An antibody Fv against a bacterial HEPN domain protein

The surface this antibody covers is mostly helical. It belongs to a bacterial HEPN domain-containing protein and brings together residues from both ends of the chain, mixing hydrophobic side chains with charged ones.

Target sequence: MSEELEIAKLWFQKAKNDLLNADNNLNAEKVPYDTVCFHCQQAAEKLLKAYLVGNKKPYPISHDLFLILEKILSLNNTAEKLRDALAILMPYAVEIRYPDDFFTPTEQDAKEARKAVNEILKWLENSMPEIFRAL

Starting antibody Fv: VH: QVQLVQSGAEVKKPGASVKVSCKASGYSLTDDQINWMRQAPGQGLEWMGWILAWFNYSTYADKFQGRVTFTLDTSISTAYMELSRLRSDDTAVYYCARLPHSPESDEDYWGQGTLVTVSS VL: DVVMTQSPLSLPVTLGQPASISCRSSQSLLDSDGNNMLHWYLQKPGQSPQLLIYLASNRFSGVPDRFSGSGSGTDFTLKISRVEAEDVGVYYCMQVFKSPYTFGQGTKLEIK

A model of the two together, with the target as the first chain:
């Protein structure tokens, strides 16, 4: 296994931890939908960075999913199909943590965010199937 | 001793659903893909999809998309395949399996198969 | 989808003689780590498939050394140096390179 794929799989594992947090919170008695959406955004960021690392490319130090997408598009234009999923996730970066945000995610927003991550996973499975194999 | 032990044979009517279980012993289901295949009488093998439990993610062959669901209960080390809206051409032996994916890991385990018969 | 084509589909063989089965894929099965993501299985009557060769050329534990696999990219071969009675069954190649995973049609090996 190449060094880059090894590191990419570590990013993939970190995305797993974010999804575990999101899924555990969705099963809570009182669900913090803002926290679910945050972890969905974090998982997406890490999945996209894993793709770049696995293809021997640097990733930006950024939470801006569209910036990361533009780097991926230079390697693989099929990533354009992710734009809608990433648009769903963009609002949930660090901005939600500030008290002057007027938007509180709903149950439906959290379900959409979780589904958006699955769209990224589906694209990644088609584009880098080896990352889904155990380290 | 790694084993995948499947639930027993089932007879179903068209339009019903079936849920086949696959219990692992001597092995954790949480760290690899569990594949599902089927084989109609006298026919070849057909892949249905896999589930990766530690990512809560499944992929399905297009033919089964919308009719099949894979789930996992890690507390009892059991994977499940549920196929809905059954038709007579769903009559087959269904297998769960772990397949090798690297030279360092030569793990290959198949369940004994579960015959599902769909008849009116 | 990756199409797997086996030949021959029927293989009558005299005991003690060699046998060869071909499997061709519609696209390369070579992954980024340099592994050919193809397996060979034997299914004996009434049994689950059993692995013979994994990743094109690796003999699975407990498989007799008369079985060998070779090939790369799109063309793969399973060889049996001397066919024995217990080798009767249907042989499948399977690609595990990308979803959907696909099998060849099967080769039924019989003793003449």
């Amino acid at each position: 296994m190449s060094e880059e794929l090894e590191i990419a799989k570590l990013w993939f594992q970190k995305a797993k931890n974010d999804l575990l947090n999101a899924d555990n919170n969705l099963n809570a008695e009182k669900v913090p939908y803002d926290t679910v959406c945050f972890h969905c955004q974090q998982a997406a960021e890490k999945l996209l960075k894993a793709y770049l690392v696995g293809n021997k490319k640097p990733y930006p130090i950024s939470h801006d999913l569209f910036l990361i997408l533009e780097k991926i598009l230079s390697l693989n234009n099929t990533a354009e199909k992710l734009r809608d999923a990433l648009a769903i996730l963009m609002p949930y970066a660090v901005e939600i943590r500030y008290p002057d945000d007027f938007f509180t995610p709903t149950e439906q927003d959290a379900k959409e965010a979780r589904k958006a991550v699955n769209e990224i996973l589906k694209w990644l499975e088609n584009s880098m199937p080896e990352i889904f194999r155990a380290l | 001793q790694v084993q995948l032990v499947q639930s027993g044979a089932e007879v179903k009517k068209p339009g019903a659903s079936v849920k086949v279980s696959c219990k692992a012993s001597g092995y954790s289901l949480t760290d690899d893909q569990i594949n599902w295949m089927r084989q109609a009488p006298g026919q070849g093998l057909e892949w249905m999809g896999w589930i990766l439990a530690w990512f809560n993610y499944s992929t399905y062959a297009d033919k089964f998309q919308g009719r099949v669901t894979f789930t996992l209960d890690t507390s009892i080390s059991t994977a499940y395949m549920e196929l809905s809206r059954l038709r007579s051409d769903d009559t087959a032996v269904y297998y769960c399996a772990r397949l090798p994916h690297s030279p360092e890991s030569d793990e290959d385990y198949w369940g004994q198969g579960t015959l599902v018969t769909v008849s009116s | 989808d990756v199409v797997m084509t086996q030949s021959p589909l029927s293989l009558p063989v005299t005991l003690g003689q060699p046998a060869s089965i071909s499997c061709r894929s519609s696209q390369s099965l070579l992954d980024s780590d340099g592994n050919n993501m193809l397996h060979w299985y034997l299914q004996k009557p009434g049994q689950s498939p059993q692995l013979l060769i994994y990743l094109a050329s690796n003999r699975f534990s407990g498989v007799p050394d008369r079985f060998s696999g070779s090939g790369s990219g799109t063309d793969f071969t399973l060889k049996i140096s001397r066919v024995e009675a217990e080798d009767v069954g249907v042989y499948y190649c399977m690609q595990v390179f990308k979803s959907p995973y696909t099998f060849g049609q099967g080769t039924k090996l019989e003793i003449k």

Antibody residues carry H: for the heavy chain or L: for the light chain and are numbered sequentially along each; target residues have no prefix. All structures and binding effects here come from a computer model's assessment of the interface, not from measurement.

At the start, CDR-H2 lays aromatic side chains against target residues including F12, K16, L121 and F132, while CDR-H3 and the light chain gather around R133. Each mutant is built on, and compared with, the best design so far, called the baseline.

The first mutant combines H:I34M with H:W54A and is predicted to improve binding. In CDR-H1, neither isoleucine nor methionine at H:34 keeps in contact with the target. In CDR-H2, H:W54 rests against K16, and so does the much smaller alanine. The bulky ring seems unnecessary, but the two mutations arrive together, so neither can take the credit alone. Both enter the baseline.

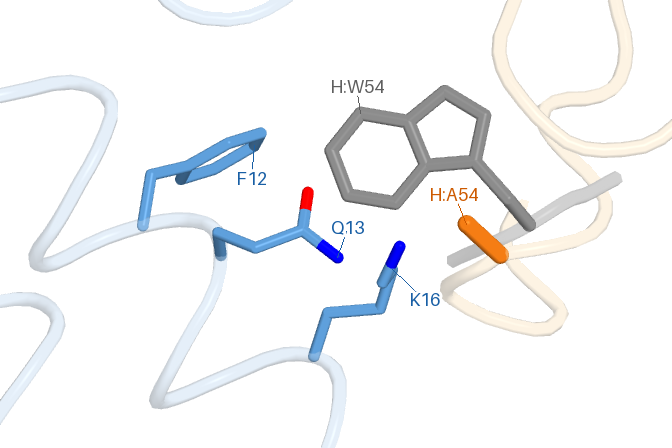
H:W54A beside F12, Q13 and K16, with the old side chain in gray, the new one in orange and target residues in blue. Each close-up shows one of several predicted models, with close polar atoms joined by dashes; the discussion ignores those that don't recur across predictions.

H:H101Y, in CDR-H3, is predicted to impair binding. Histidine lies against R133, and tyrosine does the same. The larger ring may fit less comfortably, though the contacts do not explain the difference. The baseline keeps histidine.

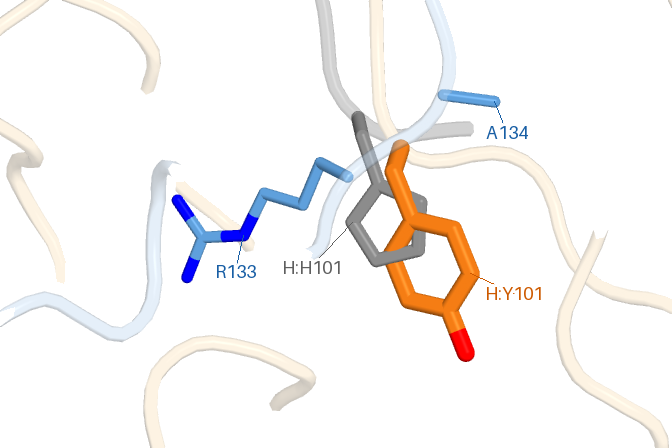
H:H101Y with target residues R133 and A134.

Next door, H:S102G leaves predicted binding about the same. Neither residue has a lasting contact with the target, so removing the serine side chain appears to cost the interface little. Serine stays.

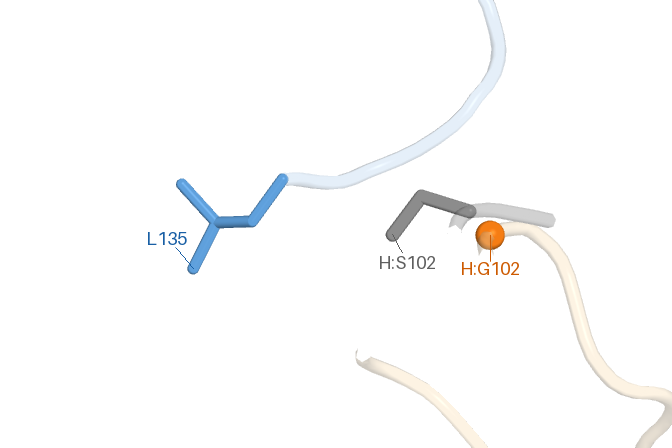
H:S102G with target residue L135.

In CDR-L1, the mutation L:D33S is predicted to improve binding. Aspartate sits against M1 and hydrogen bonds to the backbone of S2. Serine still touches M1 but gives up the hydrogen bond, so the contacts alone do not account for the gain. One possibility is that a neutral residue is more comfortable near the target's glutamate-rich opening stretch. L:D33S joins the baseline.

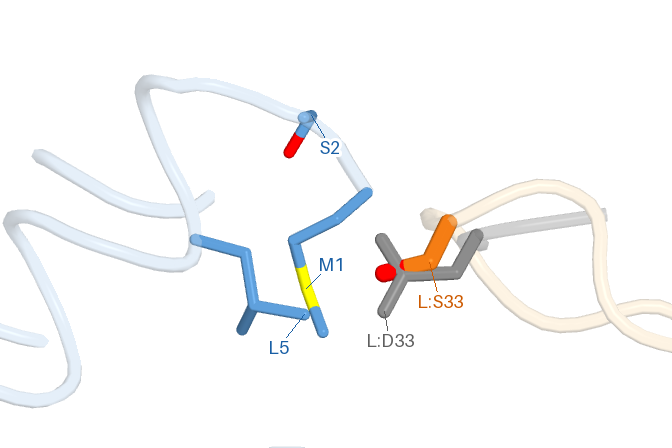
L:D33S with target residues M1, S2 and L5.

H:F55Y adds a hydroxyl to a CDR-H2 ring and is predicted to improve binding. Phenylalanine nestles among F12, K16, L19 and L121, with its backbone hydrogen bonded to R114. Tyrosine keeps that bond and the packing against F12 and K16. It loses L19 and L121 but forms a hydrogen bond to the backbone of F12, and nearby H:L52 now touches F12 too.

A hydroxyl is costly to bury unless it finds a partner, and here the target's backbone seems to provide one. The mutation is carried forward.

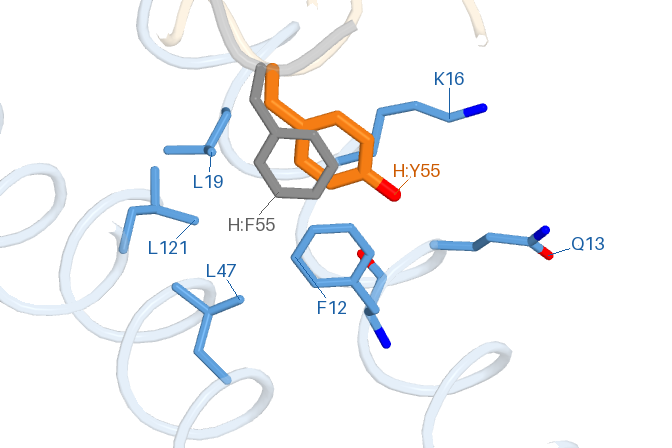
H:F55Y among target residues F12, Q13, K16, L19, L47 and L121.

At the same position, H:Y55E is predicted to impair binding severely. The model can no longer place the antibody reliably, so there are no new contacts to read. Glutamate might look like a partner for K16, but it lacks the ring that both phenylalanine and tyrosine lay against F12, and it probably puts a charge in a largely hydrophobic spot. Tyrosine remains.

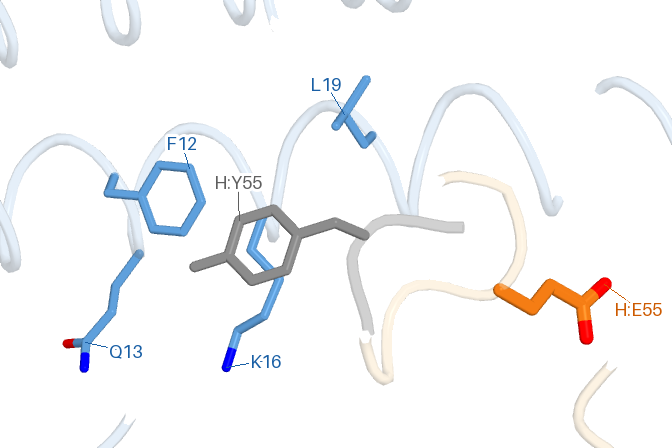
H:Y55E laid onto the baseline's pose, with target residues F12, Q13, K16 and L19.

Trimming another CDR-H2 side chain with H:W50A is predicted to impair binding greatly. Tryptophan spreads across E125 and F132, whereas the alanine mutant has no dependable docking arrangement. A methyl group cannot cover the same area and likely leaves a gap in the interface. The baseline holds on to tryptophan.

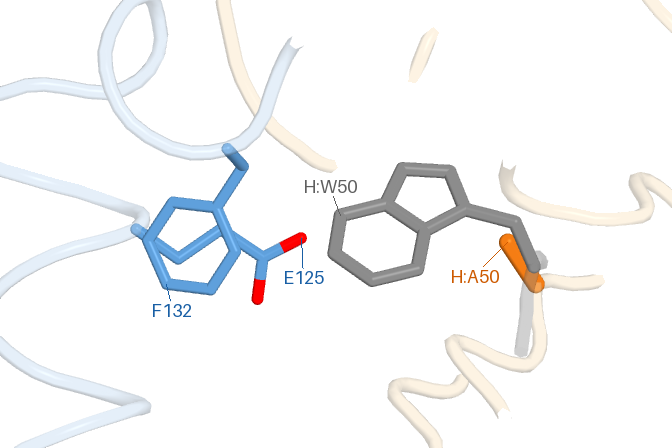
H:W50A with target residues E125 and F132.

The pair H:Y57R and L:S99K is predicted to impair binding by a wide margin. In the baseline, H:Y57 presses against L121, K122 and F132, and both it and L:S99, in CDR-L3, hydrogen bond to E125. With the two mutations, the antibody's position becomes uncertain. Positive charges could in principle pair with E125, but lost ring packing or repulsion from K122 may outweigh that. The share of each mutation is unknown, and neither is kept.

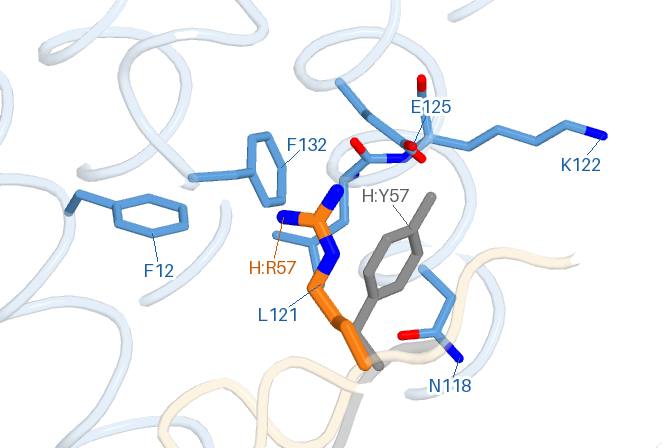
H:Y57R laid onto the baseline's pose, with target residues F12, N118, L121, K122, E125 and F132.

Back at H:54, the mutation H:A54K is predicted to impair binding sharply. Like alanine, lysine touches K16, but it also brings a positive charge close to that of K16, and the contact between H:L52 and F12 disappears. Since the bulkier, neutral tryptophan can be accommodated here, repulsion is a likelier cause than size alone. Alanine stays.

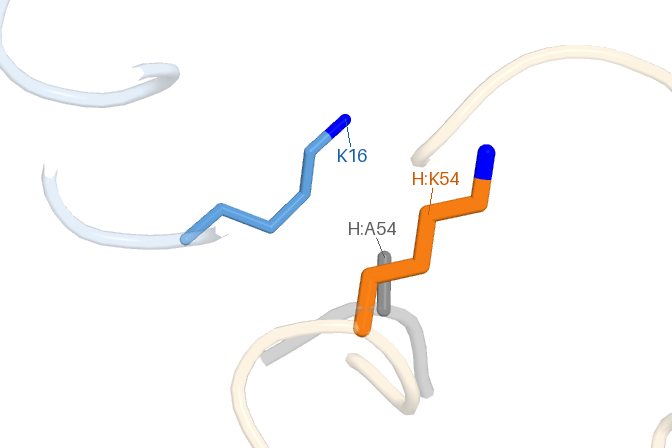
H:A54K with target residue K16.

L:M37E, in CDR-L1, is predicted to impair binding. Methionine lies along R133, and glutamate trades that packing for a salt bridge. Elsewhere, H:N56 gains packing against D23 and a hydrogen bond from its backbone to R114. These additions do not explain a loss. Perhaps, with R133 already paired to L:D31, another acid cannot repay the cost of shedding its water and displacing a nonpolar contact. Methionine is retained.

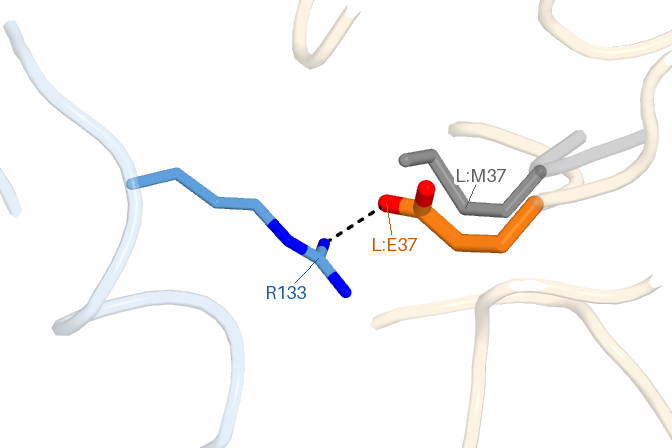
L:M37E with target residue R133.

Together, H:D31Y and H:Y57W are predicted to impair binding heavily. The first removes a salt bridge between CDR-H1 and K16. The second puts a larger ring against L121, K122 and F132 and removes the hydroxyl that can bond to E125. No trustworthy complex emerges, and either mutation or both could be responsible. The baseline is unchanged.

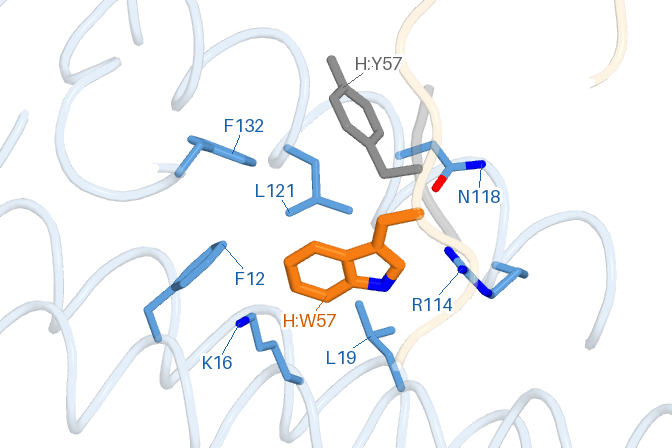
H:Y57W among target residues F12, K16, L19, R114, N118, L121 and F132.

On its own, H:Y57L is predicted to impair binding drastically, leaving the antibody without a well-defined placement. Leucine is hydrophobic, but it offers neither a flat ring for L121, K122 and F132 nor a hydrogen bond for E125. This mutant isolates the position and suggests that tyrosine's particular shape and chemistry matter, which also fits the double mutants carrying arginine or tryptophan here. Tyrosine keeps its place.

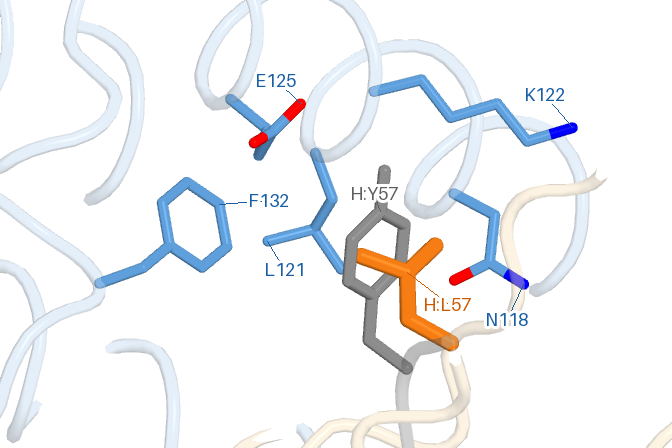
H:Y57L with target residues N118, L121, K122, E125 and F132.

With H:E107W in CDR-H3, predicted binding hardly moves. Neither glutamate nor tryptophan engages the target consistently. Contacts do appear elsewhere, from H:N56 to D23 and R114 and from L:K98 to P129, but they bring no clear benefit. The mutation is left out.

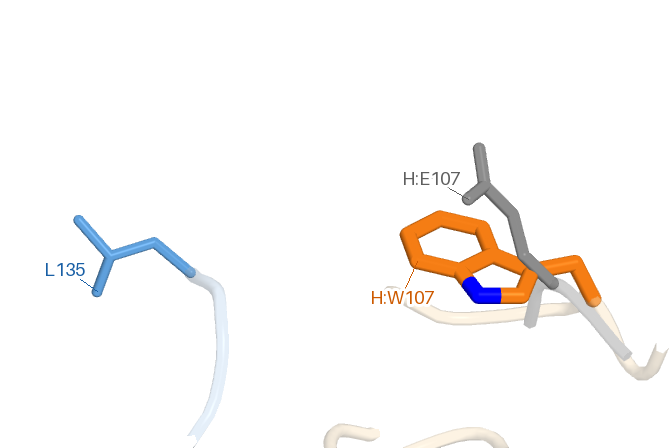
H:E107W with target residue L135.

L:S33I makes little difference to predicted binding. In the current baseline, serine only grazes M1 and L5 of the target, while isoleucine settles against L5. A small polar residue and a branched hydrophobic one fare alike, consistent with the earlier gain coming from removal of aspartate's charge. Serine remains in the baseline.

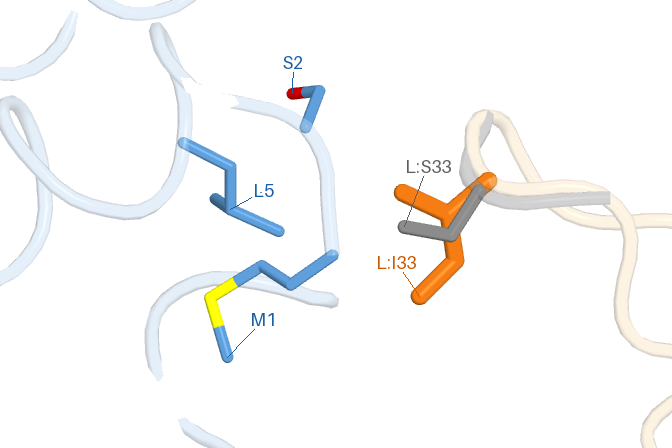
L:S33I with target residues M1, S2 and L5.

The best design in the series carries H:I34M, H:W54A, H:F55Y and L:D33S. Its interface is modelled with confidence, and the combination is predicted to improve binding greatly over the start.

Its sequence: VH: QVQLVQSGAEVKKPGASVKVSCKASGYSLTDDQMNWMRQAPGQGLEWMGWILAAYNYSTYADKFQGRVTFTLDTSISTAYMELSRLRSDDTAVYYCARLPHSPESDEDYWGQGTLVTVSS VL: DVVMTQSPLSLPVTLGQPASISCRSSQSLLDSSGNNMLHWYLQKPGQSPQLLIYLASNRFSGVPDRFSGSGSGTDFTLKISRVEAEDVGVYYCMQVFKSPYTFGQGTKLEIK

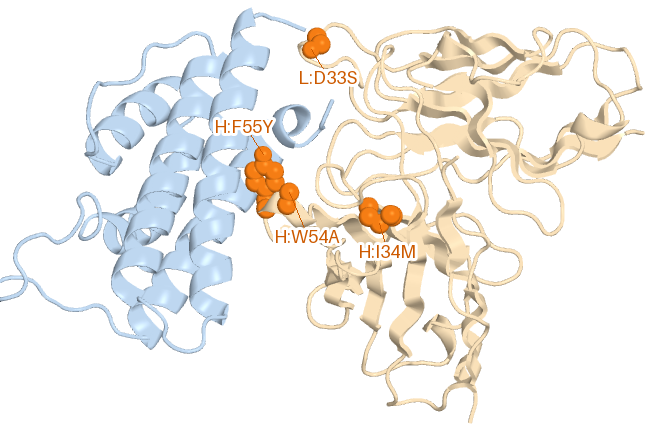
The whole final complex, with the target in pale blue, the antibody in pale orange and side chains that differ from the start as orange spheres.

For this target, the predictions favor an aromatic core in CDR-H2: tryptophan at H:50 across E125 and F132, tyrosine at H:55 against F12 and K16, and tyrosine at H:57 against L121, K122 and F132. Both tyrosines combine packing with hydrogen bonding. Around that core, the preferred design pairs H:D31 with K16, bonds H:T59 and L:S99 to E125, and holds R133 with a salt bridge from L:D31, packing from L:M37 and H:H101, and the backbones of L:V96 and L:F97.

The predictions also lean toward uncharged residues at H:54, where alanine is enough, and at L:33, while H:102 and H:107 tolerate the substitutions tried. They argue against stripping the rings from the core, placing a positive charge beside K16, enlarging H:H101 to tyrosine, or exchanging the methionine on R133 for an extra salt bridge.